Biochemist: Which surface does this nanobody cover on its target, a resolvase/invertase-type recombinase catalytic domain-containing protein?

The target sequence is MIESVVALLMFVNAEIKEARLQENMAGCLRGKRHAERQFSESVTYKCWKGSAELEDNIDGSKSIKKLIIE

The starting nanobody is QVQLQESGGGLVQPGGSLRLSCAASGFISDYDTLSWVRQAPGEGREWVSSILVADGGTYYADSVKGRFTIARDNVKNTLYLLMDSLKSDDTAVYYCAREQLDSNLRFSVYWGQGTQVTVSS

The predicted pose of the binder on its target:
């Protein structure tokens, strides 16, 4: 199912490596600042709002299967 | 390759106001985020405010909420920071930043050269 989401995107050397769902943009921006304090310069983060295809995890939570980039 | 140029800094008294501008060149996509970041002498960079291009959503650091307003003129490709009720703690070099995410999911951040804001009696 494709839904509108807020996601925290992690990049290594400008290439996306992970996308994690966030509750909202304000929370994402707080998480981004915390994550940037924990990692090296080669790892960067962006808070993104857009469409994503979601999938269900075993524990009932949801994950991003595919970002919809137009 | 200069895509961002800040202006509008200066010397103001406490309680004063300034409007910073950042002229952006090139195409700005809906996935971009435009931000103001500041750096006081001897300190690291501090995020001030962001605007999301897709929906125009605005976000502020707690230290500036209620005093600063971020705005964008889509026609002129210009980002603004309206600063009111300035305090000495606001003294810093202010940078605009562009977080660009292209259609191949490649991420780049572009920075301007900065504009100095000094709040002093």
């Amino acid at each position: 199912m494709i839904e509108s989401v807020v996601a925290l995107l992690m990049f290594v050397n400008a290439e996306i490596k992970e996308a994690r769902l966030q509750e909202n943009m304000a929370g994402c921006l707080r998480g981004k600042r915390h994550a940037e304090r924990q990692f090296s310069e080669s790892v960067t983060y962006k808070c993104w709002k857009g469409s994503a295809e979601l999938e269900d995890n075993i524990d009932g939570s949801k994950s991003i299967k595919k970002l919809i980039i137009e | 390759q200069v895509q961002l140029q800040e202006s509008g800094g200066g010397l103001v008294q406490p309680g004063g106001s300034l409007r910073l501008s950042c002229a952006a060149s090139g195409f700005i996509s809906d996935y971009d985020t435009l931000s103001w970041v500041r750096q006081a002498p001897g300190e690291g960079r501090e995020w001030v405010s962001s605007i999301l291009v897709a929906d125009g959503g605005t976000y502020y650091a707690d230290s500036v909420k209620g005093r600063f307003t971020i705005a964008r003129d889509n026609v002129k490709n210009t980002l603004y920071l309206l600063m009111d009720s300035l305090k000495s703690d606001d003294t810093a070099v202010y940078y605009c930043a562009r977080e660009q995410l292209d259609s191949n999911l490649r991420f780049s951040v572009y920075w301007g050269q900065g504009t100095q804001v000094t709040v002093s009696s």

Structural biologist: It covers several strands, a helix and nearby loops. The binder's CDR1 and CDR3 lie against the strands bearing target F11 and K46, while its framework W47 and CDR2 meet the helix bearing target M25, L29 and R33. Numbering is sequential along each chain and follows no antibody scheme. All the structures and binding changes here are computed predictions, not experimental observations.

Biochemist: Would you expect T33Y to loosen the binder's hold?

Structural biologist: Yes, the predicted hold is far weaker. In CDR1, T33 hydrogen-bonds to target K46, but the tyrosine mutant has no reliable bound arrangement. The ring may be too bulky for this spot. The starting design remains the current lead.

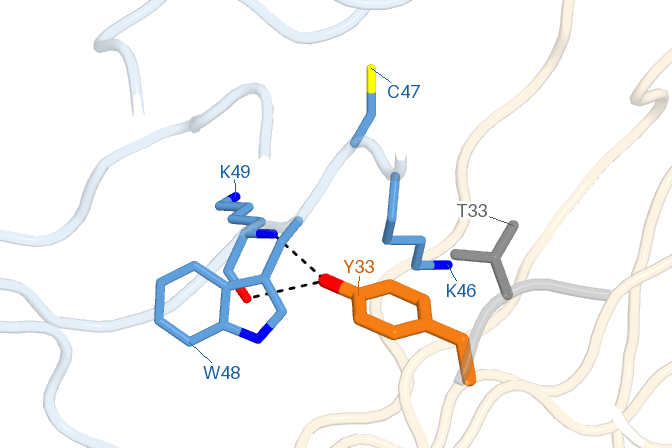
T33Y near target K46, C47, W48 and K49, with the old side chain gray, the new one orange and target residues blue. In every panel, a dashed line is a polar contact in that particular model; the description keeps to bonds found in a majority of the models.

Biochemist: R106H: good idea or bad idea for binding?

Structural biologist: Neither, really. Predicted binding holds steady. In CDR3, R106 only grazes target A14 and E15, whereas histidine rests against A14. An alanine offers little surface to bury, which may be why the closer contact adds nothing. Arginine stays.

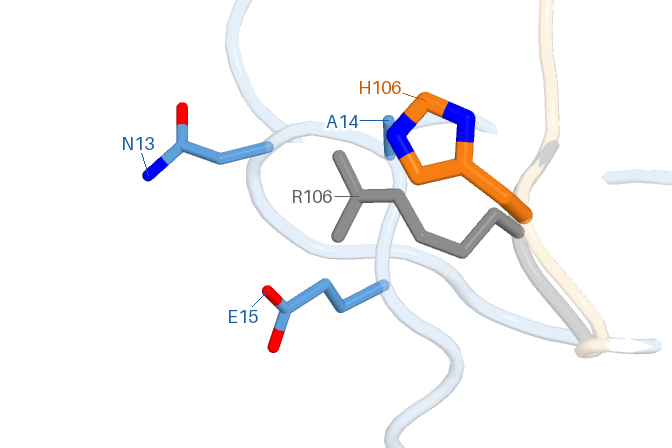
R106H beside target N13, A14 and E15.

Biochemist: True or false: F107L would cost the binder some binding.

Structural biologist: False; it is predicted to gain. This CDR3 phenylalanine lies against target F11, T44, Y45 and K46. Leucine keeps F11, K46 and the backbone hydrogen bond with target A14, and binder E99 now also presses against K46. A smaller, more flexible hydrophobic side chain may let its neighbours settle better. F107L enters the current lead.

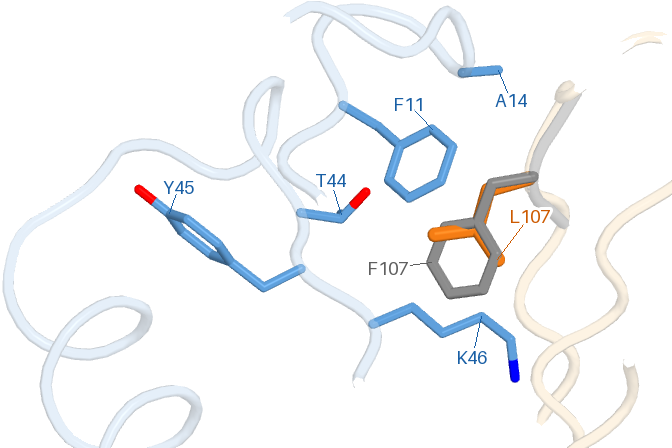
F107L among target F11, A14, T44, Y45 and K46.

Biochemist: Does the D30R mutant enhance binding?

Structural biologist: Yes, it enhances modelled binding. D30 in CDR1 has no lasting target contact, while arginine forms a salt bridge with target E70. Replacing a negative charge with a long, positive side chain plausibly suits this acidic end of the target. Binder Y31 trades its contacts with target I69 and E70 for W48, while binder Y59 and L107 pick up target A26 and T44, respectively. D30R is carried forward.

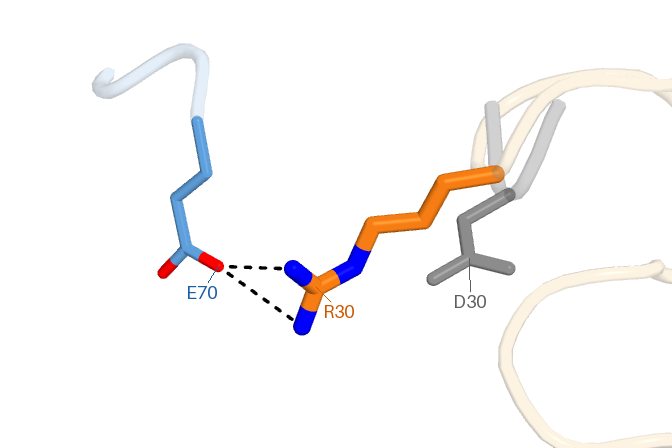
D30R with target E70.

Biochemist: Any binding penalty from E99W?

Structural biologist: Yes, a large predicted penalty. E99 in CDR3 forms salt bridges with target K32 on the helix and K46 on a strand. With tryptophan, the binder cannot be placed with confidence. A bulky, neutral ring presumably cannot replace a negative charge between lysines. The current lead keeps E99.

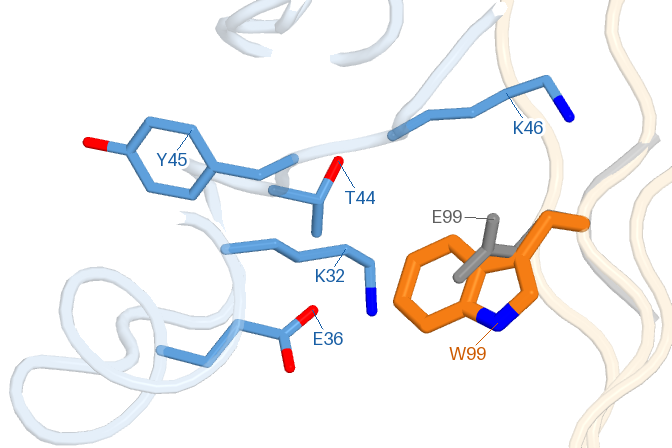
E99W amid target K32, E36, T44, Y45 and K46.

Biochemist: I only have budget for mutants that improve binding. Does L105G qualify?

Structural biologist: It qualifies; computed binding goes up. L105 in CDR3 sits against target I16, L67 and I69, while glycine merely brushes F11, A14, I16 and I69. Binder Y31 regains target I69 and binder L101 gains target W48, though binder Y59 loses target A26 and binder L107 loses target K46. Giving up hydrophobic contact usually costs something, so perhaps the extra room or backbone freedom lets the loop sit better. L105G joins the current lead.

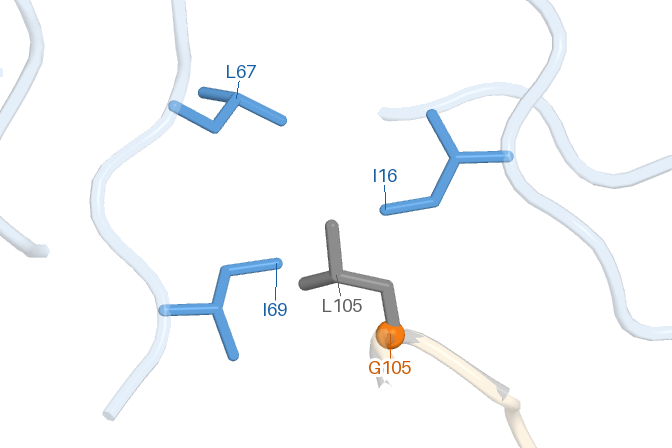
L105G beside target I16, L67 and I69.

Biochemist: Would you expect V109L to loosen the hold?

Structural biologist: No, the predicted hold is essentially unchanged. V109 in CDR3 makes no consistent contact, and the longer leucine reaches target T44. That added touch apparently contributes too little to matter, so valine stays.

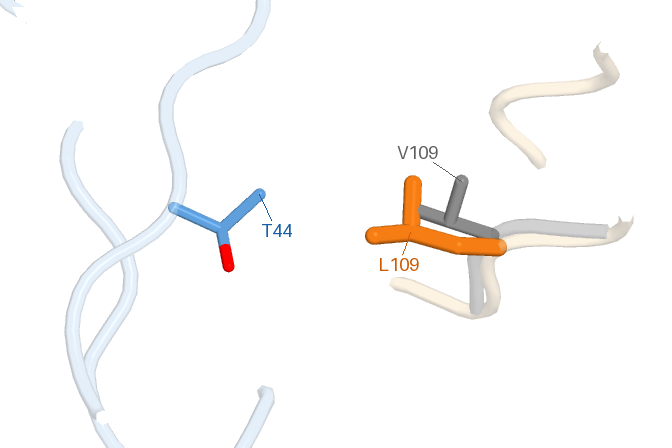
V109L with target T44.

Biochemist: Is E99S a good idea or a bad one?

Structural biologist: A bad one; predicted binding drops sharply. In the current lead, E99 pairs with target K32 and K46, also lying against K46 and making a backbone hydrogen bond to it. The serine mutant yields no trustworthy complex. Since both a small and a large neutral replacement fail, the lost charge is a likelier explanation than crowding alone. E99 is retained.

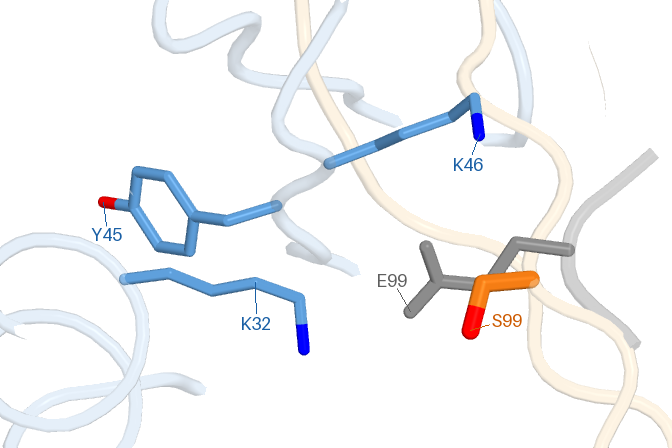
E99S laid onto the earlier design's pose, with target K32, Y45 and K46.

Biochemist: True or false: R30S would sacrifice some binding.

Structural biologist: True, binding is lost in the prediction. R30 only skims target E70 at this stage, and serine has no stable contact, although binder L107 recovers target K46. Arginine outperforms both aspartate and serine, suggesting that a positive charge helps here even without a persistent salt bridge. R30 stays.

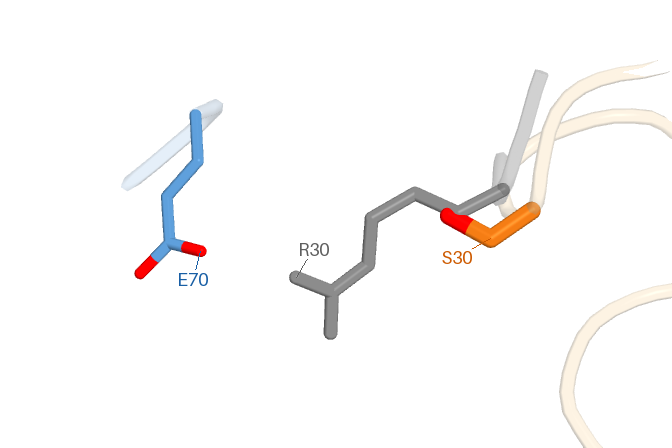
R30S with target E70.

Biochemist: Does R106V enhance binding?

Structural biologist: No, modelled binding is about the same. Arginine lightly touches target N13, A14 and E15, and valine keeps only a faint contact with A14. There seems to be little to lose, and the current lead stands.

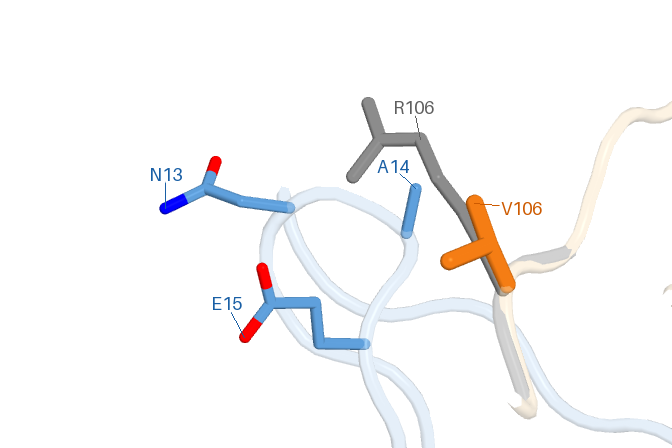
R106V near target N13, A14 and E15.

Biochemist: Is there a binding penalty from A54I?

Structural biologist: None; it's a predicted bonus. A54 in CDR2 makes no sustained contact, but isoleucine leans on target K49, the salt-bridge partner of binder D55. Lysine has a long hydrocarbon stem beneath its charged tip, and covering that stem may account for the gain. A54I is carried forward.

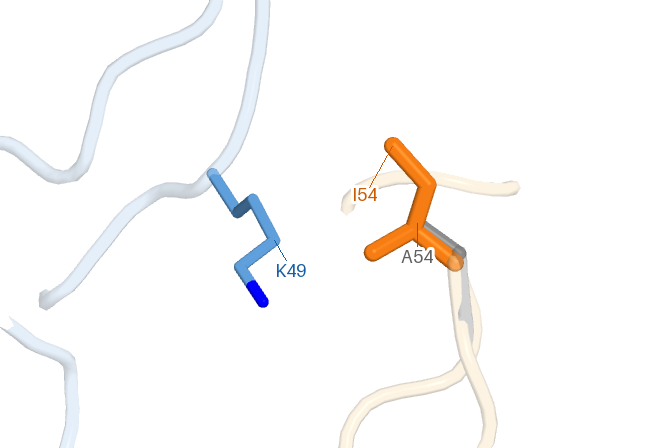
A54I with target K49.

Biochemist: If I pay only for better binding, does L107H qualify?

Structural biologist: It doesn't; computed binding is flat. Leucine contacts target F11 and T44. Histidine lies against F11 and K46, hydrogen-bonds to T44 and preserves the backbone bond with target A14. However, binder E99 loses its salt bridge to K46, so the gains and the loss may cancel. Leucine stays.

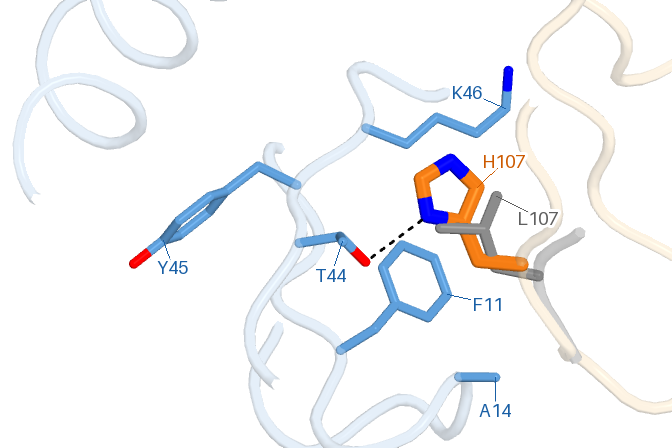
L107H among target F11, A14, T44, Y45 and K46.

Biochemist: Would you expect G56D to weaken the grip?

Structural biologist: No, the modelled grip is much the same. Neither glycine nor aspartate at this CDR2 position keeps contact with the target, so the new charge probably just meets solvent. The substitution is not adopted.

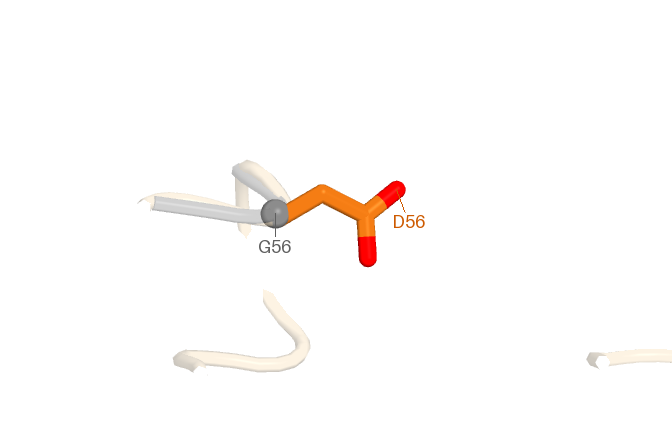
G56D, with no target residue close enough to be drawn.

Biochemist: And R106Q, good idea or bad?

Structural biologist: Neither; predicted affinity holds level. In the current lead, R106 now forms a salt bridge with target E15, whereas glutamine only brushes A14 and E15. That bridge appears to be worth little, perhaps because water competes for both charges. Arginine remains.

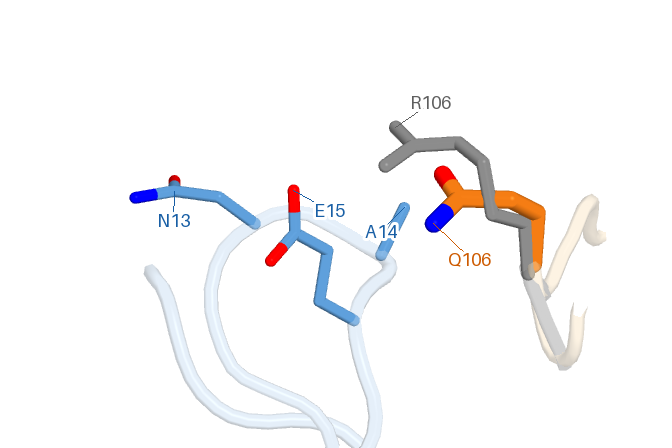
R106Q beside target N13, A14 and E15.

Biochemist: True or false: R106K would cost some binding.

Structural biologist: False; binding is predicted to be retained. Lysine preserves the positive charge and the salt bridge with target E15, and also rests against that residue. This conservative exchange brings no clear advantage, so the current lead is unchanged.

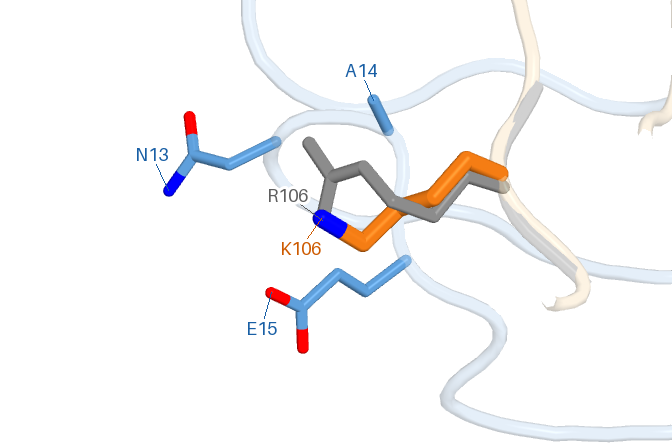
R106K near target N13, A14 and E15.

Biochemist: Does the S103Y mutant bind better?

Structural biologist: No, computed binding is effectively unaltered. Serine and tyrosine at this CDR3 position both just graze target I69 and E70, so the ring finds no snug site. Binder R30 loses its salt bridge with E70 without evident cost, again suggesting that close pairing there is dispensable. Serine stays.

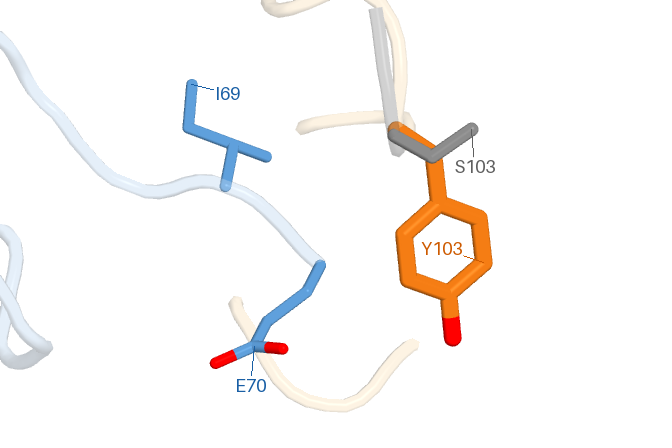
S103Y beside target I69 and E70.

Biochemist: Any penalty from S103R?

Structural biologist: None predicted, and no bonus either. Arginine might seem a natural partner for target E70, but like serine it makes only glancing contact with I69 and E70. A nearby opposite charge does not guarantee a salt bridge. The substitution is left out.

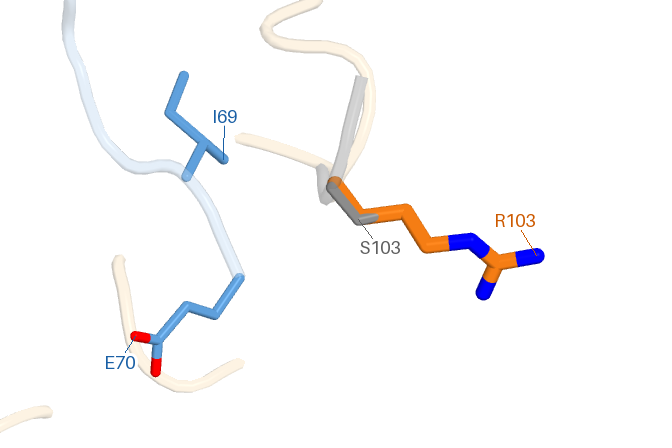
S103R near target I69 and E70.

Biochemist: Does G105A earn a place in a budget reserved for improvements?

Structural biologist: It doesn't; expected binding is flat. Alanine makes the same faint contacts as glycine with target F11, A14, I16 and I69. Its tolerance suggests that the earlier gain owes more to removing leucine's bulk than to glycine's special flexibility. Glycine stays.

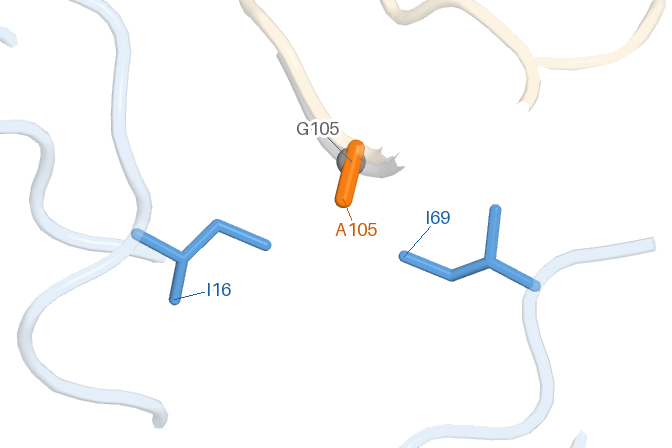
G105A beside target I16 and I69.

Biochemist: Would you expect R106Y to loosen the hold?

Structural biologist: No, the predicted hold is about the same. Tyrosine gives up the salt bridge with target E15 and settles against A14. As with the other replacements here, side-chain identity seems to matter little, and arginine is kept.

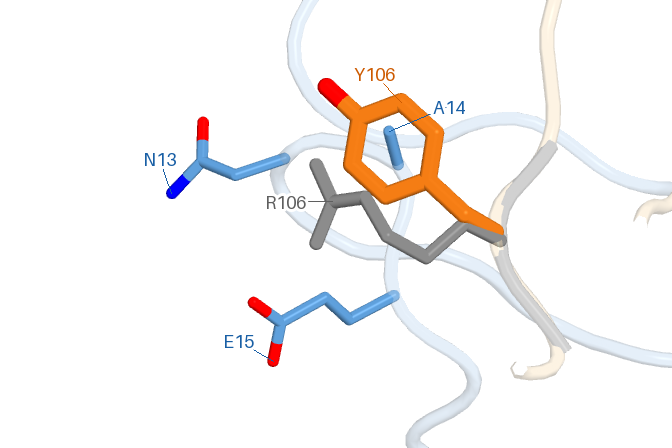
R106Y with target N13, A14 and E15.

Biochemist: Which design comes out best overall?

Structural biologist: The one carrying D30R+A54I+L105G+F107L. It is predicted to bind far better than the starting nanobody, and its interface is modelled with confidence.

Its sequence is QVQLQESGGGLVQPGGSLRLSCAASGFISRYDTLSWVRQAPGEGREWVSSILVIDGGTYYADSVKGRFTIARDNVKNTLYLLMDSLKSDDTAVYYCAREQLDSNGRLSVYWGQGTQVTVSS

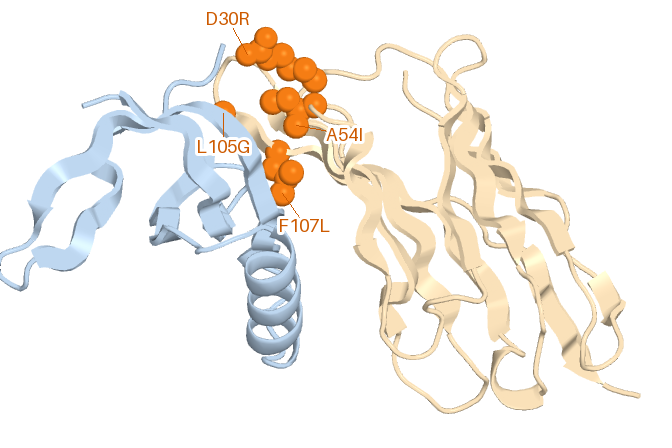
The whole final complex, with the target pale blue, the binder pale orange and the side chains changed by D30R+A54I+L105G+F107L as orange spheres.

Biochemist: So what does this target want from a binder?

Structural biologist: The predictions favor a polar centre, with binder E99 between target K32 and K46 and the small T33 hydrogen-bonding to K46. Hydrophobic contacts surround it: binder W47, L52 and Y59 cover the helix, while Y31 and L101 lie on the strands, though no substitution tests those positions. At binder 107, against target F11, leucine is favored over phenylalanine and histidine does about as well as leucine. All keep the backbone bond to target A14.

Further out, they favor a positive side chain at binder 30 near target E70, a larger hydrophobic one at 54 against target K49, alongside the salt bridge from binder D55, and a small residue at 105. The substitutions tried at binder 56, 103, 106 and 109 make little predicted difference, even when they add a contact. The predictions argue against removing the acid at 99, putting a large ring at 33, using aspartate or serine at 30, or restoring leucine's bulk at 105.